# Substitutions in a nanobody against a DUF6504 protein

The starting design is a 124-residue nanobody modelled against the strands and adjoining loops of a DUF6504 domain-containing protein from a Microbacteriaceae bacterium. All structures and binding effects here are computed predictions, not measurements.

Target: MGRIDEAVAVLVDHEGAPTLFRWREKDYQVSSRPVRWFARAEWWAGERAHRGIGSGVLEVEMWRFLATADGSKTSFELLHNSAANSWKLLRRFE

Starting design: QVQLQESGGGLVQAGGSLRLSCATSTHSLSDYVMAWFRQAPGKEREFVAVLGWSGTYKDYANSVKNRFTISRDNAKNTVYLQMNSLKPEDTAVYYCAANGGGQMSIRGGYFENWGQGTQVTVSS

Computed backbone of the complex, before any changes:
């Protein structure tokens, strides 16, 4: 429900899955098996969306998981842009 | 950029202990994920240990679990690697690494800030 759109720092395991991230001075330790899917980049890339055969189409890696900070568990949705090697927090679920 | 300096390496007999230090005068290390990697001759650099920003999250390579401990002393702005029960296969150059933002990986990741390395040699 809550829409965010903030850069976050993420530590990933050997398979590329989030294990820990920092948001607004708090460390969130991932406490569930993260779910991954891919989405088209057009909504975050602005004018870089491309139609066609997949070449030139930007896809971003999406992640959803439970994470804990200060004893509270919350579900989070993160976006990973692997081309830029950057992460954003998109949603926090109650 | 964070300027990291390792120290504490040397020659030690198998079964012995060493404590490596990683320090900087330019930044507070509590703002960084800190890690140790090592590289033996002819091998790729491999993960040893990682410490999260707050110091609560820790993880280790399977080959060093229960023998090595990563820790941080905030007052001295120094990260340590306590290495116990050393084996000849622990012989390597040990590197301290740090990153505050973006992505970091404990097994094949990308860290932007590296020290120069300190040699650890374990004799049989």

Numbering is sequential along each chain, and residues are the binder's unless marked as the target's. In CDR3, G102, M104 and I106 form backbone hydrogen bonds with target V10 and V12, while Q103 reaches target H80, N85 and W87. In CDR2, V50, W53 and Y57 cover the surface around target L11 and L20, and S54 hydrogen-bonds to target D27.

## Trial 1: Y57V, G102Y, M104E

Y57 rests on target L11, L20 and Q29. G102 and M104 pair with the target's backbone, and M104 also touches target L11. What is the likely effect of these substitutions?

Result: Likely a large loss in binding. No reliable pose emerges. Removing a ring, crowding the backbone pairing or putting charge beside a leucine could each contribute.

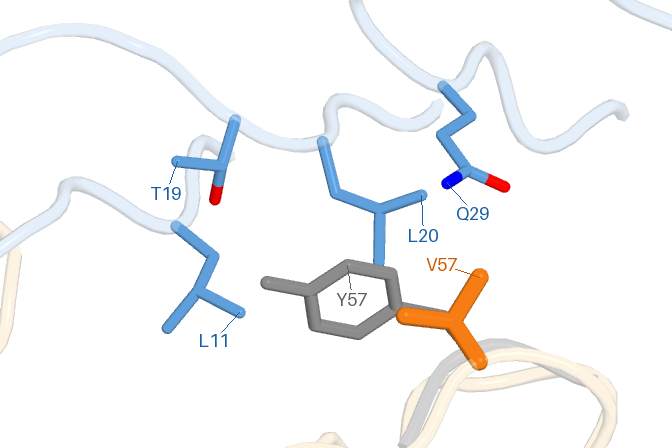
Y57V near target L11, L20 and Q29, with the old side chain gray, the new one orange and target residues blue. Only one of the repeated predictions is pictured each time, with dashes for its possible hydrogen bonds; the text goes by what most predictions agree on, which may be fewer bonds.

## Trial 2: Q103Y, M104L

Q103 hydrogen-bonds to target H80, N85 and W87, and M104 to target V10 and V12. What verdict would you give this pair?

Result: Unfavourable; predicted binding goes down. Y103 keeps only a contact with target N85, and L104 loses the bond to target V10. The missing hydrogen bonds may explain the decline.

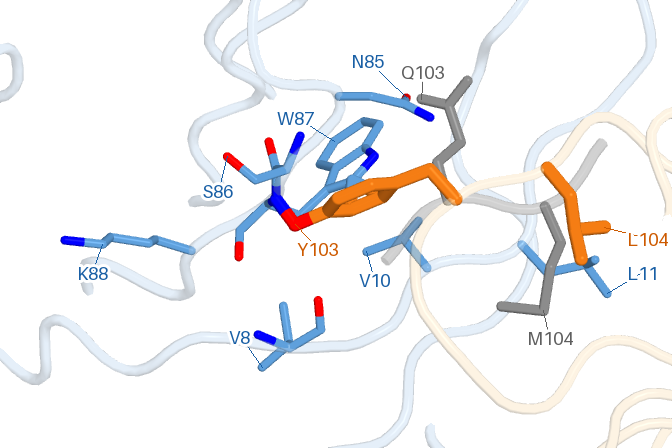
Q103Y and M104L near target V10, L11, N85 and W87.

## Trial 3: Y57Q, G101A

Y57 covers target L11 and L20, while G101 in CDR3 grazes target A9. How do these substitutions alter the interaction?

Result: The predicted interaction is greatly diminished, with no dependable pose. Flexible, polar glutamine may replace the ring poorly, though G101A could share responsibility.

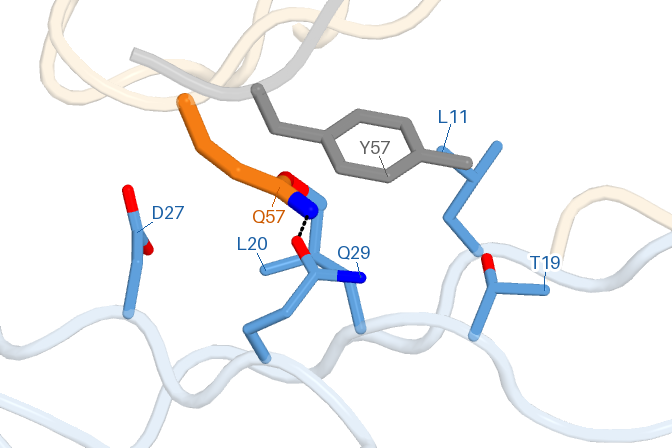
Y57Q near target L11, L20 and Q29.

## Trial 4: M104F, I106P, R107N

M104, I106 and R107 lie against target L11, D13 and H14, respectively. What happens when all three change?

Result: Binding is expected to deteriorate. The binder shifts, and none of the new residues holds a steady contact. Proline lacks a backbone NH and may disrupt the pairing, but its effect is not isolated.

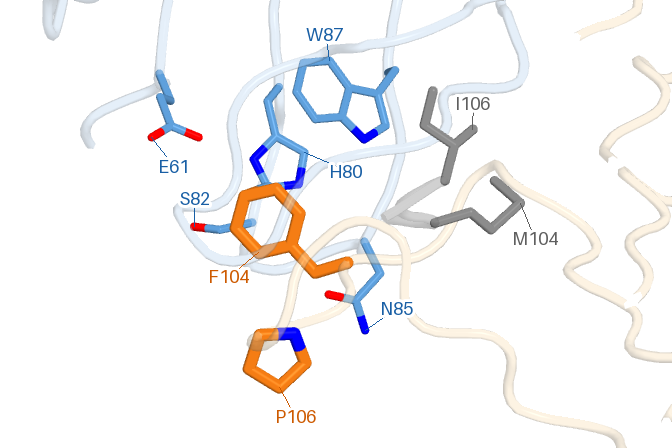
M104F and I106P with target H80, N85 and W87.

## Trial 5: Y57L

Y57 spans target L11, L20 and Q29. Does leucine here make the binder less effective?

Result: Yes, it is predicted to be far less effective, and it cannot be placed with confidence. Hydrophobicity alone seems insufficient, suggesting that the ring's shape or reach matters.

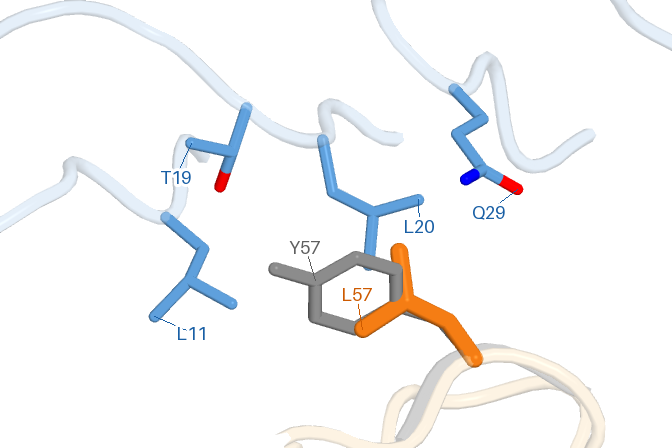
Y57L near target L11, L20 and Q29.

## Trial 6: S105H

S105, in CDR3, only brushes target L11, V12 and D13. Should S105H be considered a gain-of-binding variant?

Result: No, it loses predicted binding. H105 does settle against target V12, but a ring may fit poorly so close to the paired backbones.

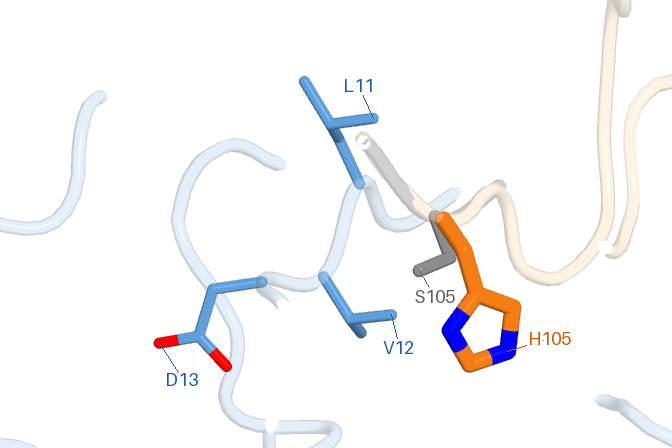
S105H near target L11, V12 and D13.

## Trial 7: Q103H

Q103 lies against target V12, N85 and W87 and hydrogen-bonds to target H80, N85 and W87. What is the likely effect of histidine?

Result: A predicted gain in binding. H103 retains the packing but only the hydrogen bond to target W87, while M104 gains contact with target A9 and V10. The compact ring may seat the loop better. Q103H enters the working design.

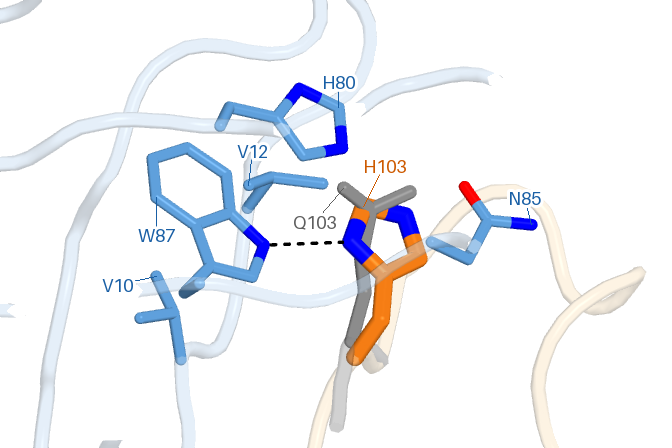
Q103H near target V12, H80, N85 and W87.

## Trial 8: G52L, Y57R, R107H

G52 in CDR2 skims target L20, Y57 covers target L11, L20 and Q29, and R107 meets target H14. What is your verdict on these substitutions?

Result: Strongly unfavourable; computed binding falls, and no credible pose remains. Bulk or charge beside the target's leucines could be responsible.

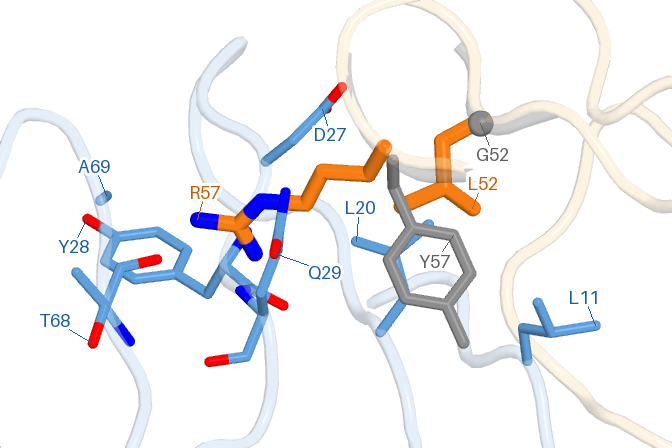
Y57R and G52L near target L11, L20 and Q29.

## Trial 9: G101V, M104Q, Y110W

G101 grazes target A9, M104 lies along target A9 to L11, and Y110 in CDR3 touches target N85. How does the interaction change?

Result: The modelled interaction is much diminished. In a shifted pose, V101 meets target R22, Q104 moves to target S86 and W87, and W110 has no lasting contact. G102 loses its bond to target V10, suggesting disrupted strand pairing.

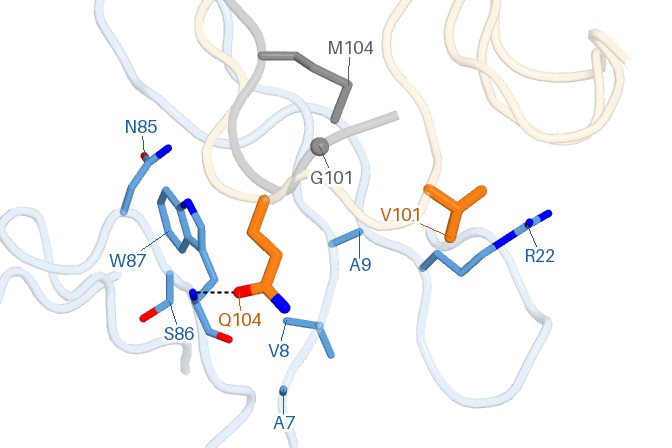
M104Q and G101V with target A9, R22, S86 and W87.

## Trial 10: S30N, Y110F

S30 in CDR1 has no stable target contact, while Y110 rests on target N85. What happens when the binder carries both substitutions?

Result: Binding is expected to improve. N30 gains a backbone hydrogen bond to target R22, F110 keeps its contact with target N85, and R107 bonds to the backbone of target H14. The added bonds may help, though neither substitution can be credited alone. Both join the working design.

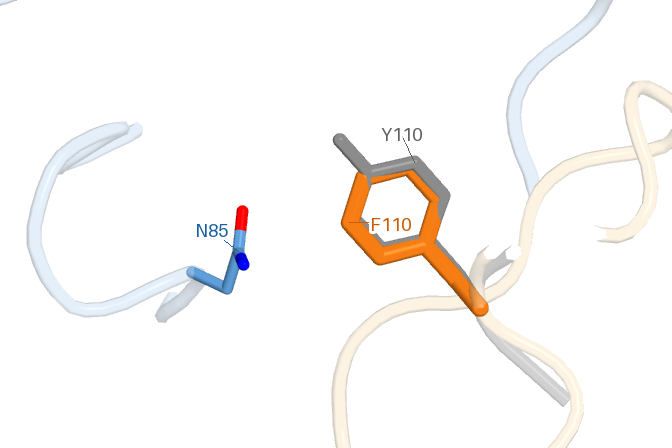
Y110F near target N85.

## Trial 11: M104L, G108P

M104 contacts target A9, V10 and L11, whereas G108 in CDR3 has no steady partner. Does this pair make the binder less effective?

Result: Yes, less effective in the prediction. L104 keeps the backbone bonds but loses target A9, and F110 leaves target N85, although H103 gains target H80. Leucine's shorter reach or proline's rigidity may be the cause.

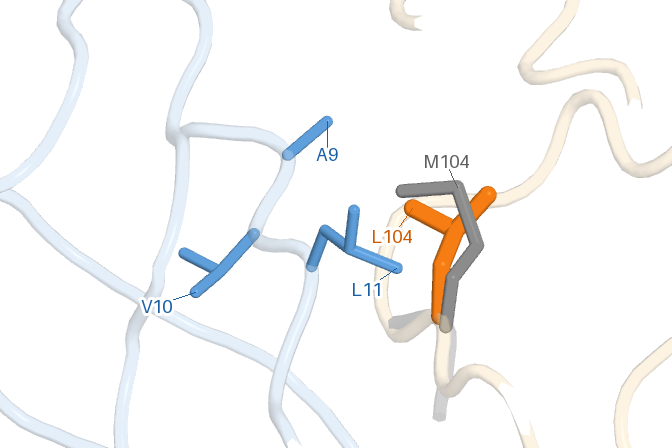
M104L near target A9, V10 and L11.

## Trial 12: V50F, Y57F, M104L

V50 touches target L11, Y57 here touches target L20 and Q29, and M104 follows target A9 to L11. Is this a gain-of-binding variant?

Result: No, it is predicted to lose binding. The pose shifts, with F50 adding target L20 and F57 adding target D27. However, L104 loses its bond to target V10 and H103 its bond to target W87, which may outweigh those gains.

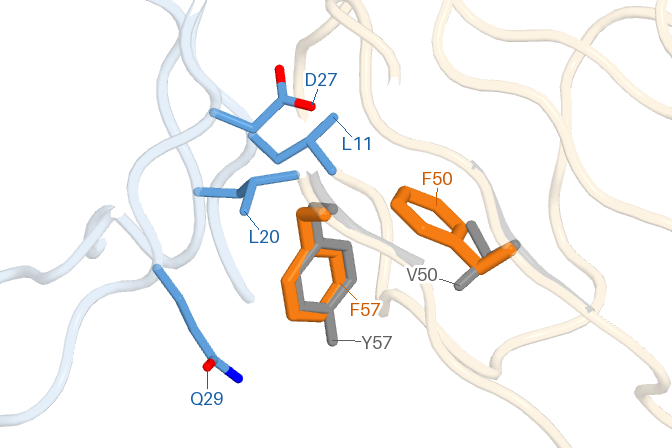
Y57F and V50F near target L11, L20, D27 and Q29.

## Trial 13: N99A, G100S, E112Q

None of these CDR3 residues consistently touches the target. What is the likely effect of replacing them?

Result: A gain in predicted binding. The new residues make no steady contact either, so contacts do not explain it. All three enter the working design.

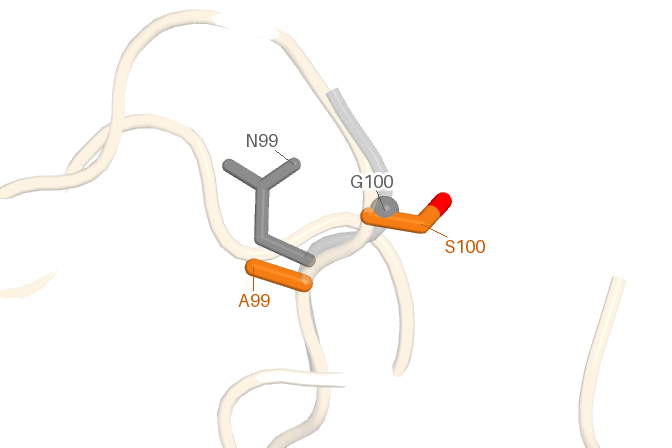
G100S and N99A, with no target residue close enough to be drawn.

## Trial 14: S105F

S105 lightly touches target L11, V12 and D13. What verdict would you give phenylalanine?

Result: Very unfavourable; predicted binding drops sharply. Like histidine before it, F105 lies against target V12. Both rings do worse than serine, suggesting that this position suits a small side chain.

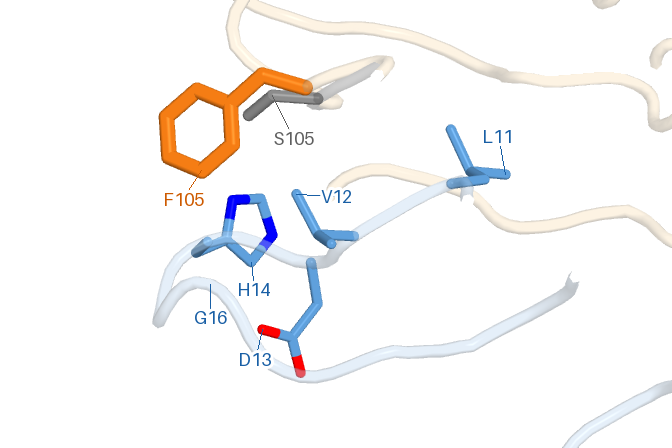
S105F near target L11, V12, D13 and H14.

## Trial 15: W53R, G102V, M104W

W53 nestles among target A9, L20, F21, R22 and D27, while G102 and M104 pair with the target strand. How do these substitutions alter the interaction?

Result: The computed interaction is severely diminished, leaving no trustworthy pose. Arginine may be repelled by target R22, and the bulkier CDR3 residues may obstruct pairing.

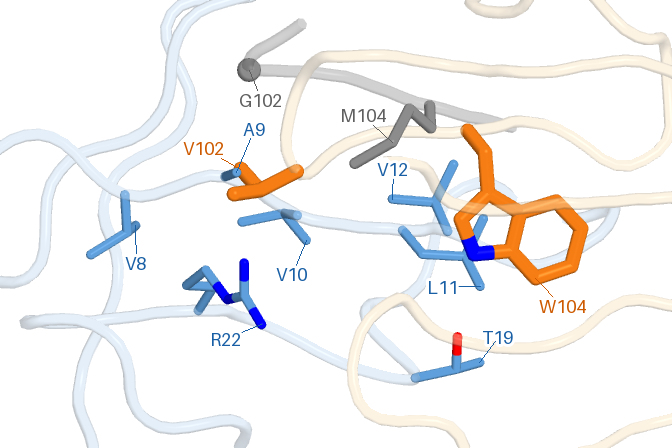
M104W and G102V near target A9, V10, L11 and V12.

## Trial 16: A99N, H103Y, M104F

A99 has no regular contact, H103 hydrogen-bonds to target W87, and M104 lines target A9 to L11. What happens to binding with these substitutions?

Result: It is expected to deteriorate greatly. N99 remains without a partner, Y103 and F104 merely graze the target, and G102 loses its bond to target V10. The larger rings may push the loop away.

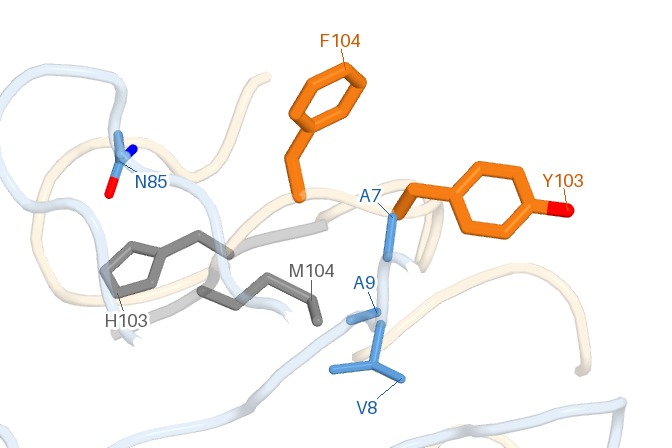
H103Y and M104F with target V8, A9 and N85.

## Trial 17: Y57D

Y57 lies across target L11, L20 and Q29. Does aspartate make the binder less effective?

Result: Yes, predicted binding is far weaker, and no convincing pose is found. A short, charged side chain probably cannot cover the leucines as a ring does.

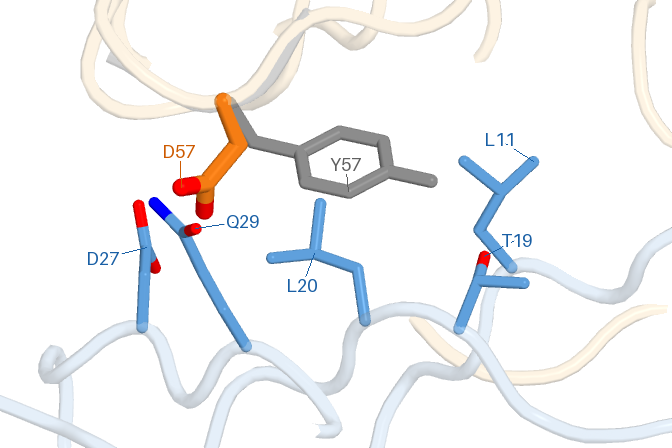
Y57D near target L11, L20, D27 and Q29.

## What does this target want from a binder?

The best design carries S30N, N99A, G100S, Q103H, Y110F and E112Q. It is predicted to bind far better than the start, with a confidently modelled interface.

Final design: QVQLQESGGGLVQAGGSLRLSCATSTHSLNDYVMAWFRQAPGKEREFVAVLGWSGTYKDYANSVKNRFTISRDNAKNTVYLQMNSLKPEDTAVYYCAAASGGHMSIRGGFFQNWGQGTQVTVSS

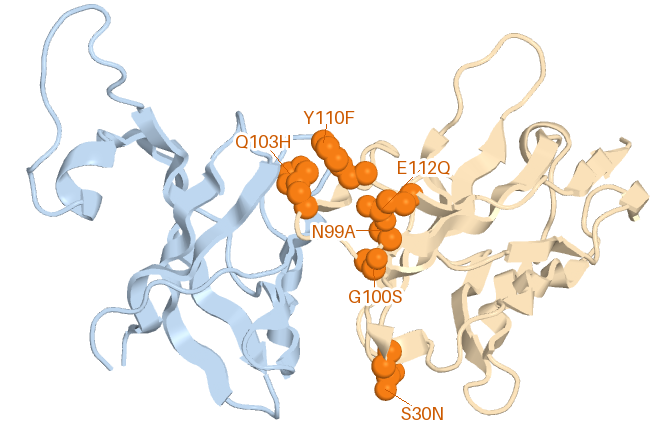
The final complex, with the target pale blue, the binder pale orange and side chains that differ from the start as orange spheres.

The predictions favor a CDR3 that pairs with target V10 and V12 through the backbones of G102, M104 and I106. They prefer histidine at 103, against target V12, N85 and W87, and small serine over a ring at 105. Every variant replacing G102, M104 or I106, or placing tyrosine at 103, fares worse, though always alongside other substitutions.

In CDR2, they favor keeping Y57 over target L11 and L20. Every non-aromatic replacement tried leaves the pose uncertain, and leucine and aspartate do so alone. W53 makes broad contacts and seems worth keeping, although it is never changed by itself.

Around this core, the predictions favor N30 with F110, and A99 with S100 and Q112, as groups. They argue against adding bulk merely to gain a contact, especially where it disturbs the backbone pairing.